Biochemist: Which surface of the target does this antibody cover?

Structural biologist: The target is the RNA-binding protein KhpA, from Bacteria candidate phyla. The antibody Fv covers a patch of strands, helices and loops where hydrophobic side chains lie among charged ones. All structures and binding effects here are computed estimates that only experiments could confirm.

Biochemist: The target sequence is: MEDLLKYILEQIASSPEKIKVERSDEEAATVFTINAKDEDKGKIIGKGGKNIKAIRDIVSIIARKENKRVFLKVE

The starting antibody, numbered sequentially along each chain, is: VH: EVKLVESEGGLVQPGSSMKFSCTASGFTFSKHLMAWVRQVPGKGLEWVANILDKPYFSDYLDSLKSRFIISRDNAKNILYLQMSSLKSEDTATYYCARESLAGPFDYWGQGTTLTVSS VL: DIVMTQSQKFMSTSVGDRVSVTCKASQNVRNFLAWYQQKPGQSPKALIYSASKRASGVPDRFTGSGSGTDFTLTINNVQSEDLAYFCQQSVTPPLTFGGGTKLEIK

The predicted pose of the binder on its target:
């Protein structure tokens, strides 16, 4: 999950070397905290959150095998 | 003490719009998932929608997503539910709730009643 | 959607009894199941999360068990204010609830 997420984010970012992904496992959920250069945050989120929702949905397909919810945060 | 207080309910006609607010206190509102859950008289509980702490998007019960909008104001600690094109089946007690990442709704407001009657 | 079924809508019991409330999920929800108590005129209160873990402040007379699709809430030493119980799955939206089980206390 983390490797897939980081790969997707690096394809979107202008400064992929600045992408950092931190994983936190809760009992029923996995939370990914995304750090990126300010100009890339808008690209990751997308208009109306469309991009980050699509990214969450893709990662969630893989997480479904573990019956875990996925949450993405951009900081 | 965690506290959730919904705005006053009402009686409205079919096709009307209504907006509920929920004022939160006693916790860091901006760091928690929030939800609306409704209880139809004589029936069980129904999850309506939730919203992330950073509200990039929201998830809805599919049958409601075209008519209901959940939103939040993290500066004012207020959760909202905007309801449009109301139908008689929307008659329920609506609860503001804090959603735990473990999955339970760990804190609930007192509830507010919407009646949609022709 | 995952359908949560509580087959007994009402259960007769007496103060001090031990009762078991059951809940069945239409799909495997592993241990991501919660139980709620609701008293007349009040909002629901979380009792159990992760199938078997008691929420803060919940007395140990409430125990949850089960995994996968079959779940049980056991209530020891039933008290006169014990009324209605709902299960809820937290695996995937929509987060769905059982129809509820109401205790009729003699």
């Amino acid at each position: 999950m983390e490797d897939l997420l980081k790969y997707i984010l690096e394809q979107i970012a202008s400064s992929p070397e600045k992408i950092k992904v931190e994983r936190s496992d809760e009992e029923a959920a996995t939370v990914f905290t995304i750090n990126a250069k300010d100009e890339d945050k808008g690209k990751i989120i997308g208009k109306g959150g469309k991009n980050i929702k699509a990214i969450r949905d893709i990662v969630s397909i893989i997480a479904r095998k573990e019956n875990k919810r996925v949450f993405l945060k951009v900081e | 003490e965690v506290k959730l207080v919904e705005s006053e309910g009402g009686l409205v006609q079919p096709g009307s719009s209504m907006k509920f607010s929920c004022t939160a206190s006693g916790f860091t509102f901006s760091k928690h998932l929030m939800a609306w859950v409704r209880q139809v008289p004589g029936k069980g509980l129904e999850w309506v929608a939730n919203i992330l702490d950073k509200p990039y998007f929201s998830d809805y019960l599919d049958s409601l997503k075209s008519r209901f909008i959940i939103s939040r104001d993290n500066a004012k600690n207020i959760l909202y539910l905007q309801m449009s094109s109301l139908k008689s089946e929307d008659t329920a007690t609506y609860y503001c709730a804090r959603e735990s990442l473990a999955g339970p709704f760990d804190y609930w407001g007192q509830g507010t009643t919407l009646t949609v009657s022709s | 959607d995952i359908v949560m079924t509580q087959s007994q809508k009402f259960m007769s019991t007496s103060v001090g009894d031990r009762v078991s409330v059951t809940c069945k999920a239409s799909q495997n929800v592993r241990n991501f199941l919660a139980w709620y108590q609701q008293k007349p005129g009040q909002s629901p209160k979380a009792l159990i999360y992760s199938a078997s873990k008691r929420a803060s402040g919940v007395p140990d007379r409430f125990t949850g068990s089960g995994s996968g699709t079959d779940f049980t809430l056991t209530i020891n030493n039933v008290q006169s204010e014990d009324l209605a119980y709902f299960c809820q799955q937290s695996v995937t939206p929509p987060l769905t609830f059982g129809g509820g089980t109401k205790l009729e206390i003699k």

What happens in the first step, heavy-chain Lys54→Ser + Ser58→Ala + Glu99→Leu + light-chain Arg30→Gly?

Structural biologist: Heavy-chain Lys54 and Ser58, in CDR-H2, only graze the target, while Glu99 in CDR-H3 forms a salt bridge with target Arg69. Light-chain Arg30, in CDR-L1, contacts target Glu66 and Asn67. Predicted affinity is about unchanged, so the start remains the running best. The salt bridge and the arginine's contacts disappear, perhaps offset by new backbone hydrogen bonds to target Lys53 and Arg69.

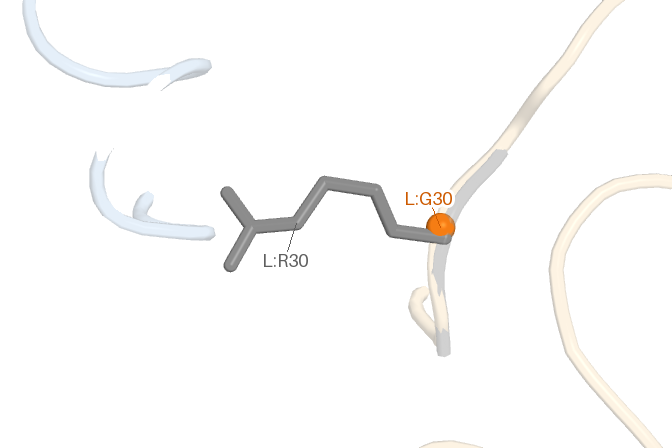
Light-chain Arg30→Gly, with the old side chain gray and the new one orange; target residues, blue in other close-ups, are too distant to appear. In every panel, a dashed line is a polar contact in that particular model; some don't hold up in repeat predictions, and the text doesn't count them.

Biochemist: And heavy-chain Phe57→Leu + Ala102→Pro + light-chain Tyr49→Trp + Ser50→Tyr?

Structural biologist: Heavy-chain Phe57, in CDR-H2, rests against target Ile52, Lys53 and Arg56, and heavy-chain Ala102 skims target Ala28. Light-chain Ser50 hydrogen-bonds to target Glu27, which light-chain Tyr49 just brushes. The variant ranks worse and is dropped. It has no reliably modelled binding position, so contacts cannot identify the cause.

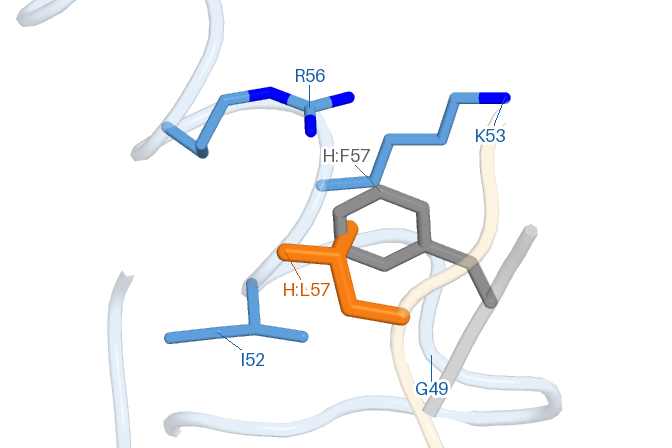
Heavy-chain Phe57→Leu beside target Ile52, Lys53 and Arg56.

Biochemist: What about light-chain Pro93→Trp?

Structural biologist: This CDR-L3 proline has only marginal contact with target Arg69. Predicted affinity increases, making this the running best. The tryptophan lies against target Arg56, and backbone hydrogen bonds appear elsewhere with target Lys53, Arg64 and Arg69. Its broad ring probably offers arginine a packing surface that proline cannot.

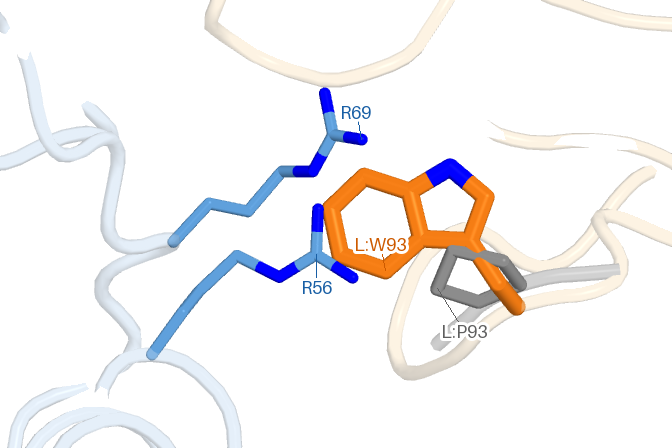
Light-chain Pro93→Trp with target Arg56 and Arg69.

Biochemist: What does light-chain Tyr49→Asn do?

Structural biologist: In the running best, this framework tyrosine both packs against and hydrogen-bonds to target Glu27. Predicted affinity decreases, so tyrosine stays. Asparagine makes no lasting target contact, probably because it is too short.

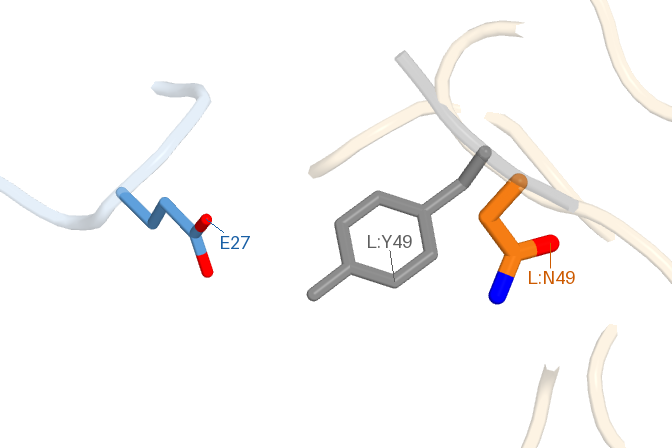
Light-chain Tyr49→Asn near target Glu27.

Biochemist: How does heavy-chain Tyr56→Ser + Phe57→Leu + light-chain Ser50→Gly + Leu95→Ile fare?

Structural biologist: Heavy-chain Tyr56 sits against target Ile45 and Val74 and bonds to the latter's backbone, while heavy-chain Phe57 covers target Ile52 and Lys53. Both light-chain residues make only glancing contact. The variant scores far below the running best and is discarded. Its placement is uncertain. Removing two rings from a hydrophobic patch is a plausible cause, but no mutation is isolated.

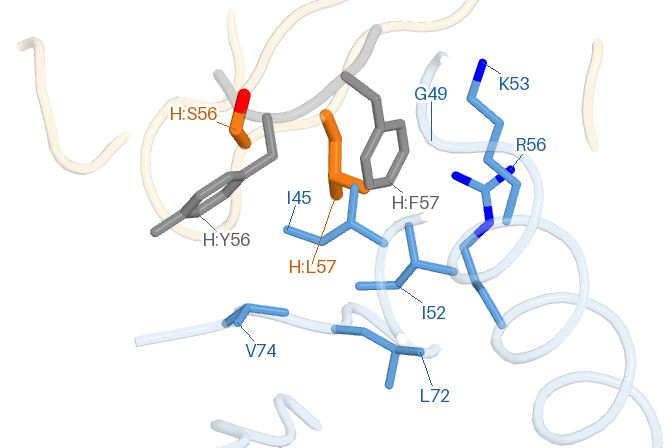
Heavy-chain Tyr56→Ser + Phe57→Leu with target Ile45, Ile52, Lys53 and Val74.

Biochemist: And heavy-chain Phe57→Tyr + light-chain Arg30→Tyr?

Structural biologist: The phenylalanine touches target Ile52 and Lys53, and the arginine hydrogen-bonds to target Asn67 and the backbone of Arg64 and Lys65. Predicted affinity is higher, and both mutations carry forward. Heavy-chain Tyr57 keeps the packing and adds a hydrogen bond to the target's Leu72 backbone, while light-chain Tyr30 leans on target Arg64. Either could explain the gain.

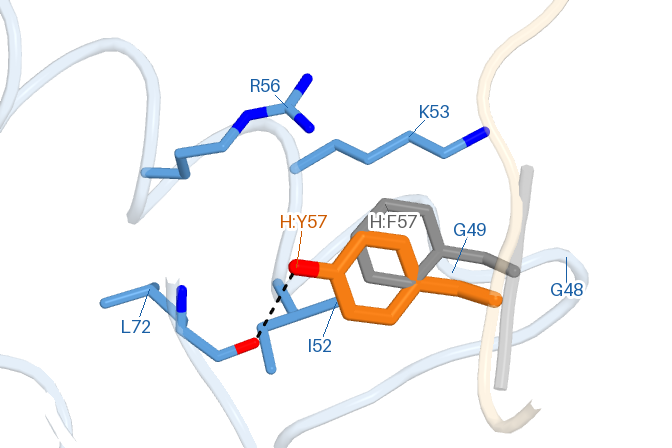
Heavy-chain Phe57→Tyr among target Ile52, Lys53 and Leu72.

Biochemist: What follows from heavy-chain Asp59→Lys?

Structural biologist: This CDR-H2 aspartate forms a salt bridge with target Arg56. Predicted affinity is far lower, so aspartate stays. No dependable structure emerges, but lysine probably turns attraction into repulsion beside target Arg56 and Lys53.

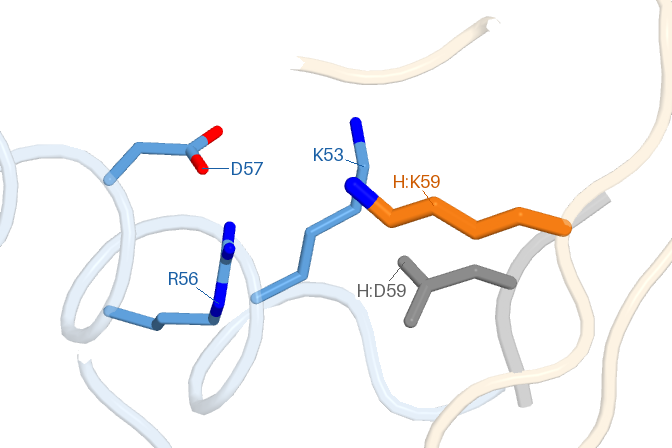
Heavy-chain Asp59→Lys with target Lys53, Arg56 and Asp57.

Biochemist: What about heavy-chain Leu52→Arg + light-chain Tyr49→Gly + Val91→Ile + Leu95→Lys?

Structural biologist: Heavy-chain Leu52 grazes target Phe71 and Leu72. In the light chain, Tyr49 bonds to target Glu27, Val91 meets target Arg64, and Leu95 skims target Arg69. This ranks far worse and is dropped. Without a trustworthy model of the complex, I can only suspect the lost tyrosine or two positive charges added near a largely basic surface.

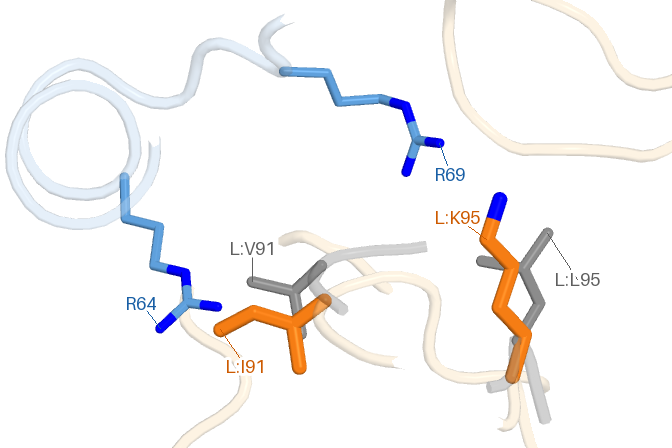
Light-chain Val91→Ile + Leu95→Lys with target Arg64 and Arg69.

Biochemist: And heavy-chain Gly103→Arg?

Structural biologist: The glycine, in CDR-H3, scarcely reaches target Arg69. Predicted affinity decreases sharply, and glycine is retained. The new arginine finds no stable partner, light-chain Phe32 loses contact with target Arg64, and light-chain Trp93 gains contact with target Phe71. Those shifts hardly explain so large a loss; crowding, charge repulsion or altered loop shape might.

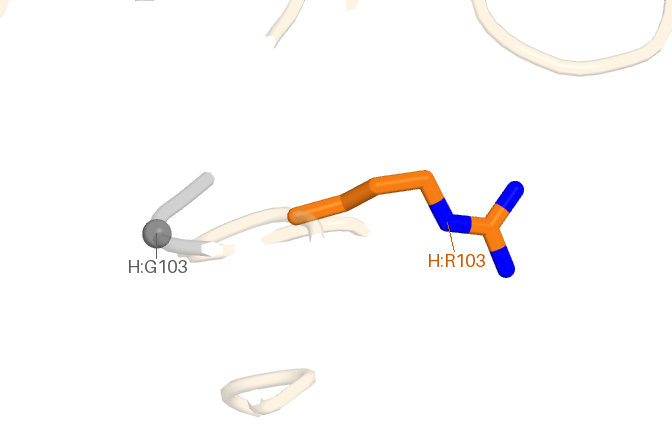
Heavy-chain Gly103→Arg, with no target residue near enough to draw.

Biochemist: How about heavy-chain Leu101→Phe?

Structural biologist: This CDR-H3 leucine nestles against target Glu26, Val31 and Phe71, with a backbone hydrogen bond to target Arg69. The variant ranks about level, so leucine stays. Phenylalanine preserves those contacts and adds target Ala29, suggesting that leucine already supplies the useful packing.

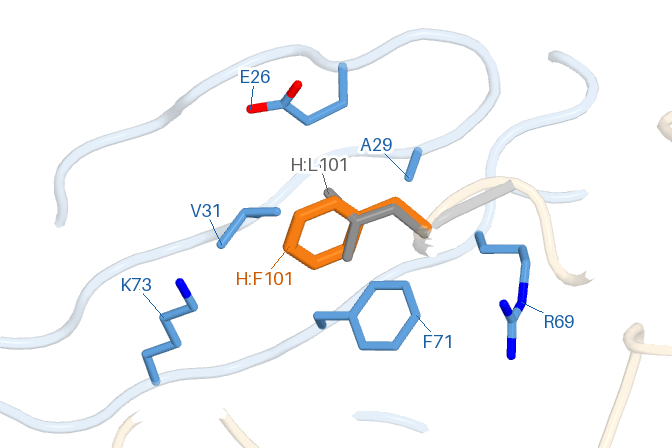
Heavy-chain Leu101→Phe among target Glu26, Ala29, Val31 and Phe71.

Biochemist: What does heavy-chain Glu99→Asp do?

Structural biologist: The glutamate pairs with target Arg69. The variant scores below the running best and is set aside. Aspartate still forms the salt bridge, so the contacts do not explain the decline.

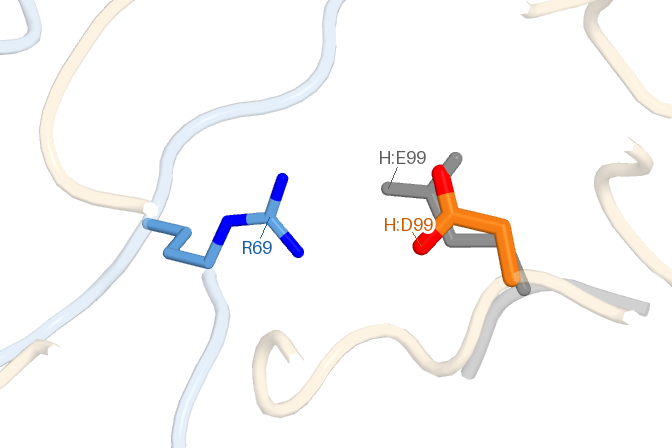
Heavy-chain Glu99→Asp beside target Arg69.

Biochemist: And heavy-chain Tyr57→Asn?

Structural biologist: The tyrosine lies against target Ile52 and Lys53 and bonds to the Leu72 backbone. Predicted affinity increases, and asparagine enters the running best. It keeps that hydrogen bond but gives up the packing. Meanwhile heavy-chain Leu52 settles onto target Phe71 and Lys73, and heavy-chain Tyr56 onto target Ile52. The smaller residue may let its neighbours fit more closely, although heavy-chain Asp53 loses its salt bridge to target Lys73 and heavy-chain Leu101 leaves target Glu26.

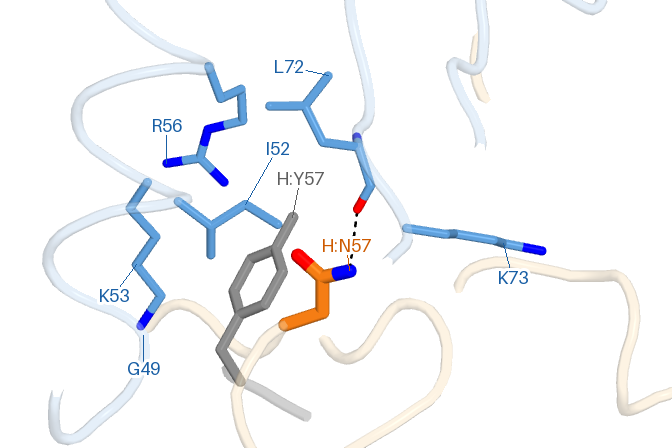
Heavy-chain Tyr57→Asn with target Ile52, Lys53, Leu72 and Lys73.

Biochemist: What happens with light-chain Asn31→Lys?

Structural biologist: This CDR-L1 asparagine rests on target Asn67. Predicted affinity holds about steady, and the mutation is not kept. Lysine only brushes that residue, so the contact probably matters little.

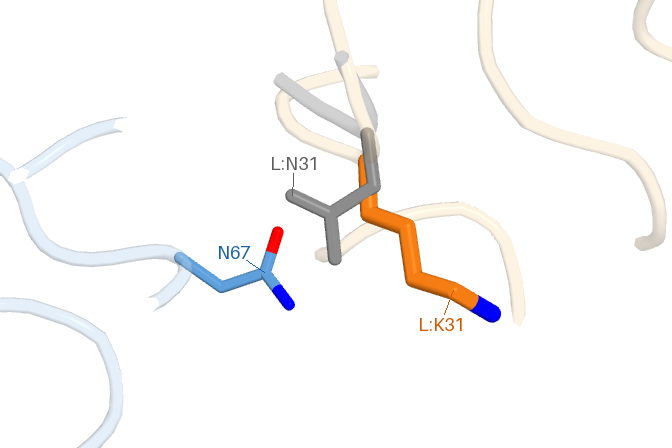
Light-chain Asn31→Lys near target Asn67.

Biochemist: And heavy-chain Asp59→Glu + Glu99→Trp?

Structural biologist: These acids pair with target Arg56 and Arg69, respectively. The variant scores about level with the running best, which stands. Heavy-chain Glu59 keeps its bridge and adds packing against target Lys53. The tryptophan hardly touches target Arg69, which gains a hydrogen bond from light-chain Ser90. The lost bridge may be dispensable, or compensated.

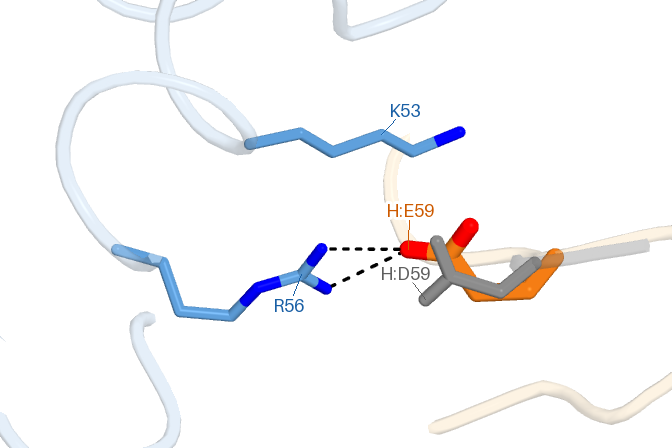
Heavy-chain Asp59→Glu with target Lys53 and Arg56.

Biochemist: What about heavy-chain Ser58→Thr + Glu99→Asp + Pro104→Leu + light-chain Val91→Asp?

Structural biologist: In the heavy chain, Ser58 has a backbone hydrogen bond to target Lys53, Glu99 pairs with target Arg69, and Pro104 has no persistent contact. Light-chain Val91, in CDR-L3, meets target Arg64 through packing and a backbone hydrogen bond. This step ranks better, and all four mutations carry forward. Light-chain Asp91 now forms a salt bridge with target Arg64, while contacts at the three heavy-chain positions are unchanged. That bridge is a plausible contributor, but it is not isolated. Heavy-chain Glu99→Asp ranks worse alone in an earlier background, so it need not be helping here.

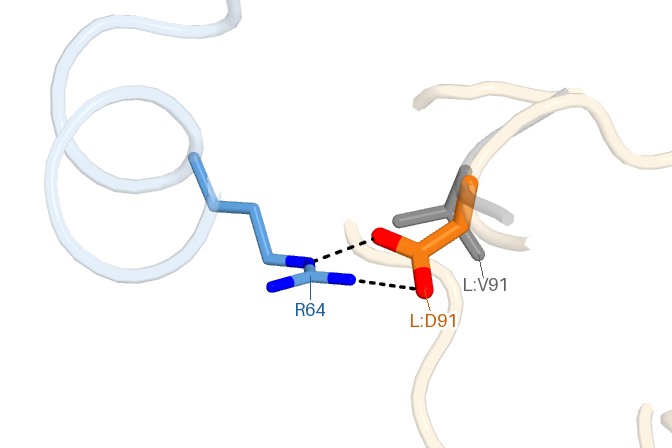
Light-chain Val91→Asp beside target Arg64.

Biochemist: How does heavy-chain Leu52→Ile + Tyr56→Trp compare?

Structural biologist: The leucine contacts target Phe71 and Lys73; the tyrosine covers target Ile45 and Ile52 and bonds to the Val74 backbone. Predicted affinity is essentially the same, so neither mutation is adopted. Isoleucine keeps the same partners, and tryptophan retains the hydrogen bond while trading packing on target Ile52 for Val74. Similar side chains seem tolerated here.

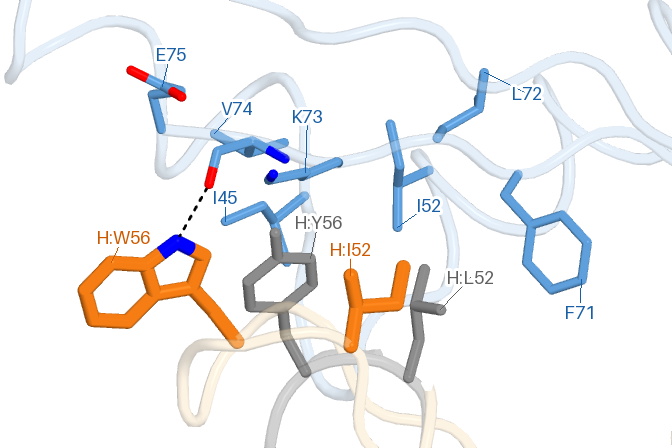
Heavy-chain Leu52→Ile + Tyr56→Trp with target Ile45, Ile52, Phe71, Lys73 and Val74.

Biochemist: Which design is best overall?

Structural biologist: The one carrying heavy-chain Phe57→Asn + Ser58→Thr + Glu99→Asp + Pro104→Leu + light-chain Arg30→Tyr + Val91→Asp + Pro93→Trp. It ranks far better than the start, with a confidently predicted interface.

Its sequence is: VH: EVKLVESEGGLVQPGSSMKFSCTASGFTFSKHLMAWVRQVPGKGLEWVANILDKPYNTDYLDSLKSRFIISRDNAKNILYLQMSSLKSEDTATYYCARDSLAGLFDYWGQGTTLTVSS VL: DIVMTQSQKFMSTSVGDRVSVTCKASQNVYNFLAWYQQKPGQSPKALIYSASKRASGVPDRFTGSGSGTDFTLTINNVQSEDLAYFCQQSDTWPLTFGGGTKLEIK

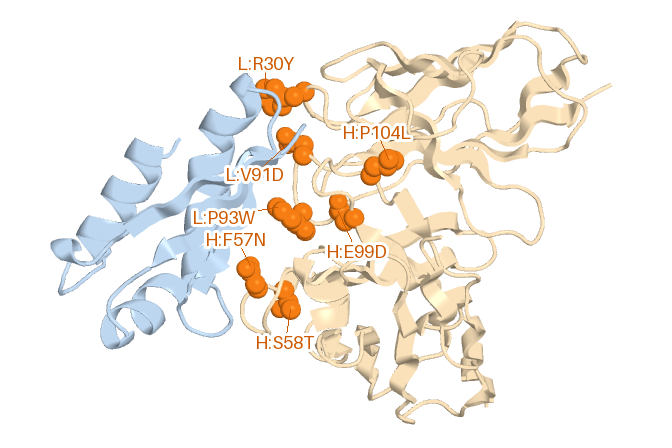
The whole final complex, with the target pale blue, the binder pale orange and side chains that differ from the start as orange spheres.

Biochemist: So what does this target want from a binder?

Structural biologist: The predictions favor acids facing its arginines. The clearest case is heavy-chain position 59 opposite target Arg56, followed by light-chain Asp91 opposite target Arg64. The acid at heavy-chain 99 pairs with target Arg69 but appears replaceable in some combinations.

They also favor aromatic rings: light-chain Trp93 against target Arg56 and Phe71, light-chain Tyr49 at target Glu27, and tyrosine or tryptophan at heavy-chain 56 over target Ile45. Hydrophobic residues at heavy-chain 33, 52 and 101 surround target Phe71. Heavy-chain 57 does best with a small polar side chain that bonds to the target's Leu72 backbone.

The predictions argue against positive residues at heavy-chain 59 or 103 and against shortening light-chain Tyr49. Combinations with leucine at heavy-chain 57 also rank worse, though its own share of that cost is unknown.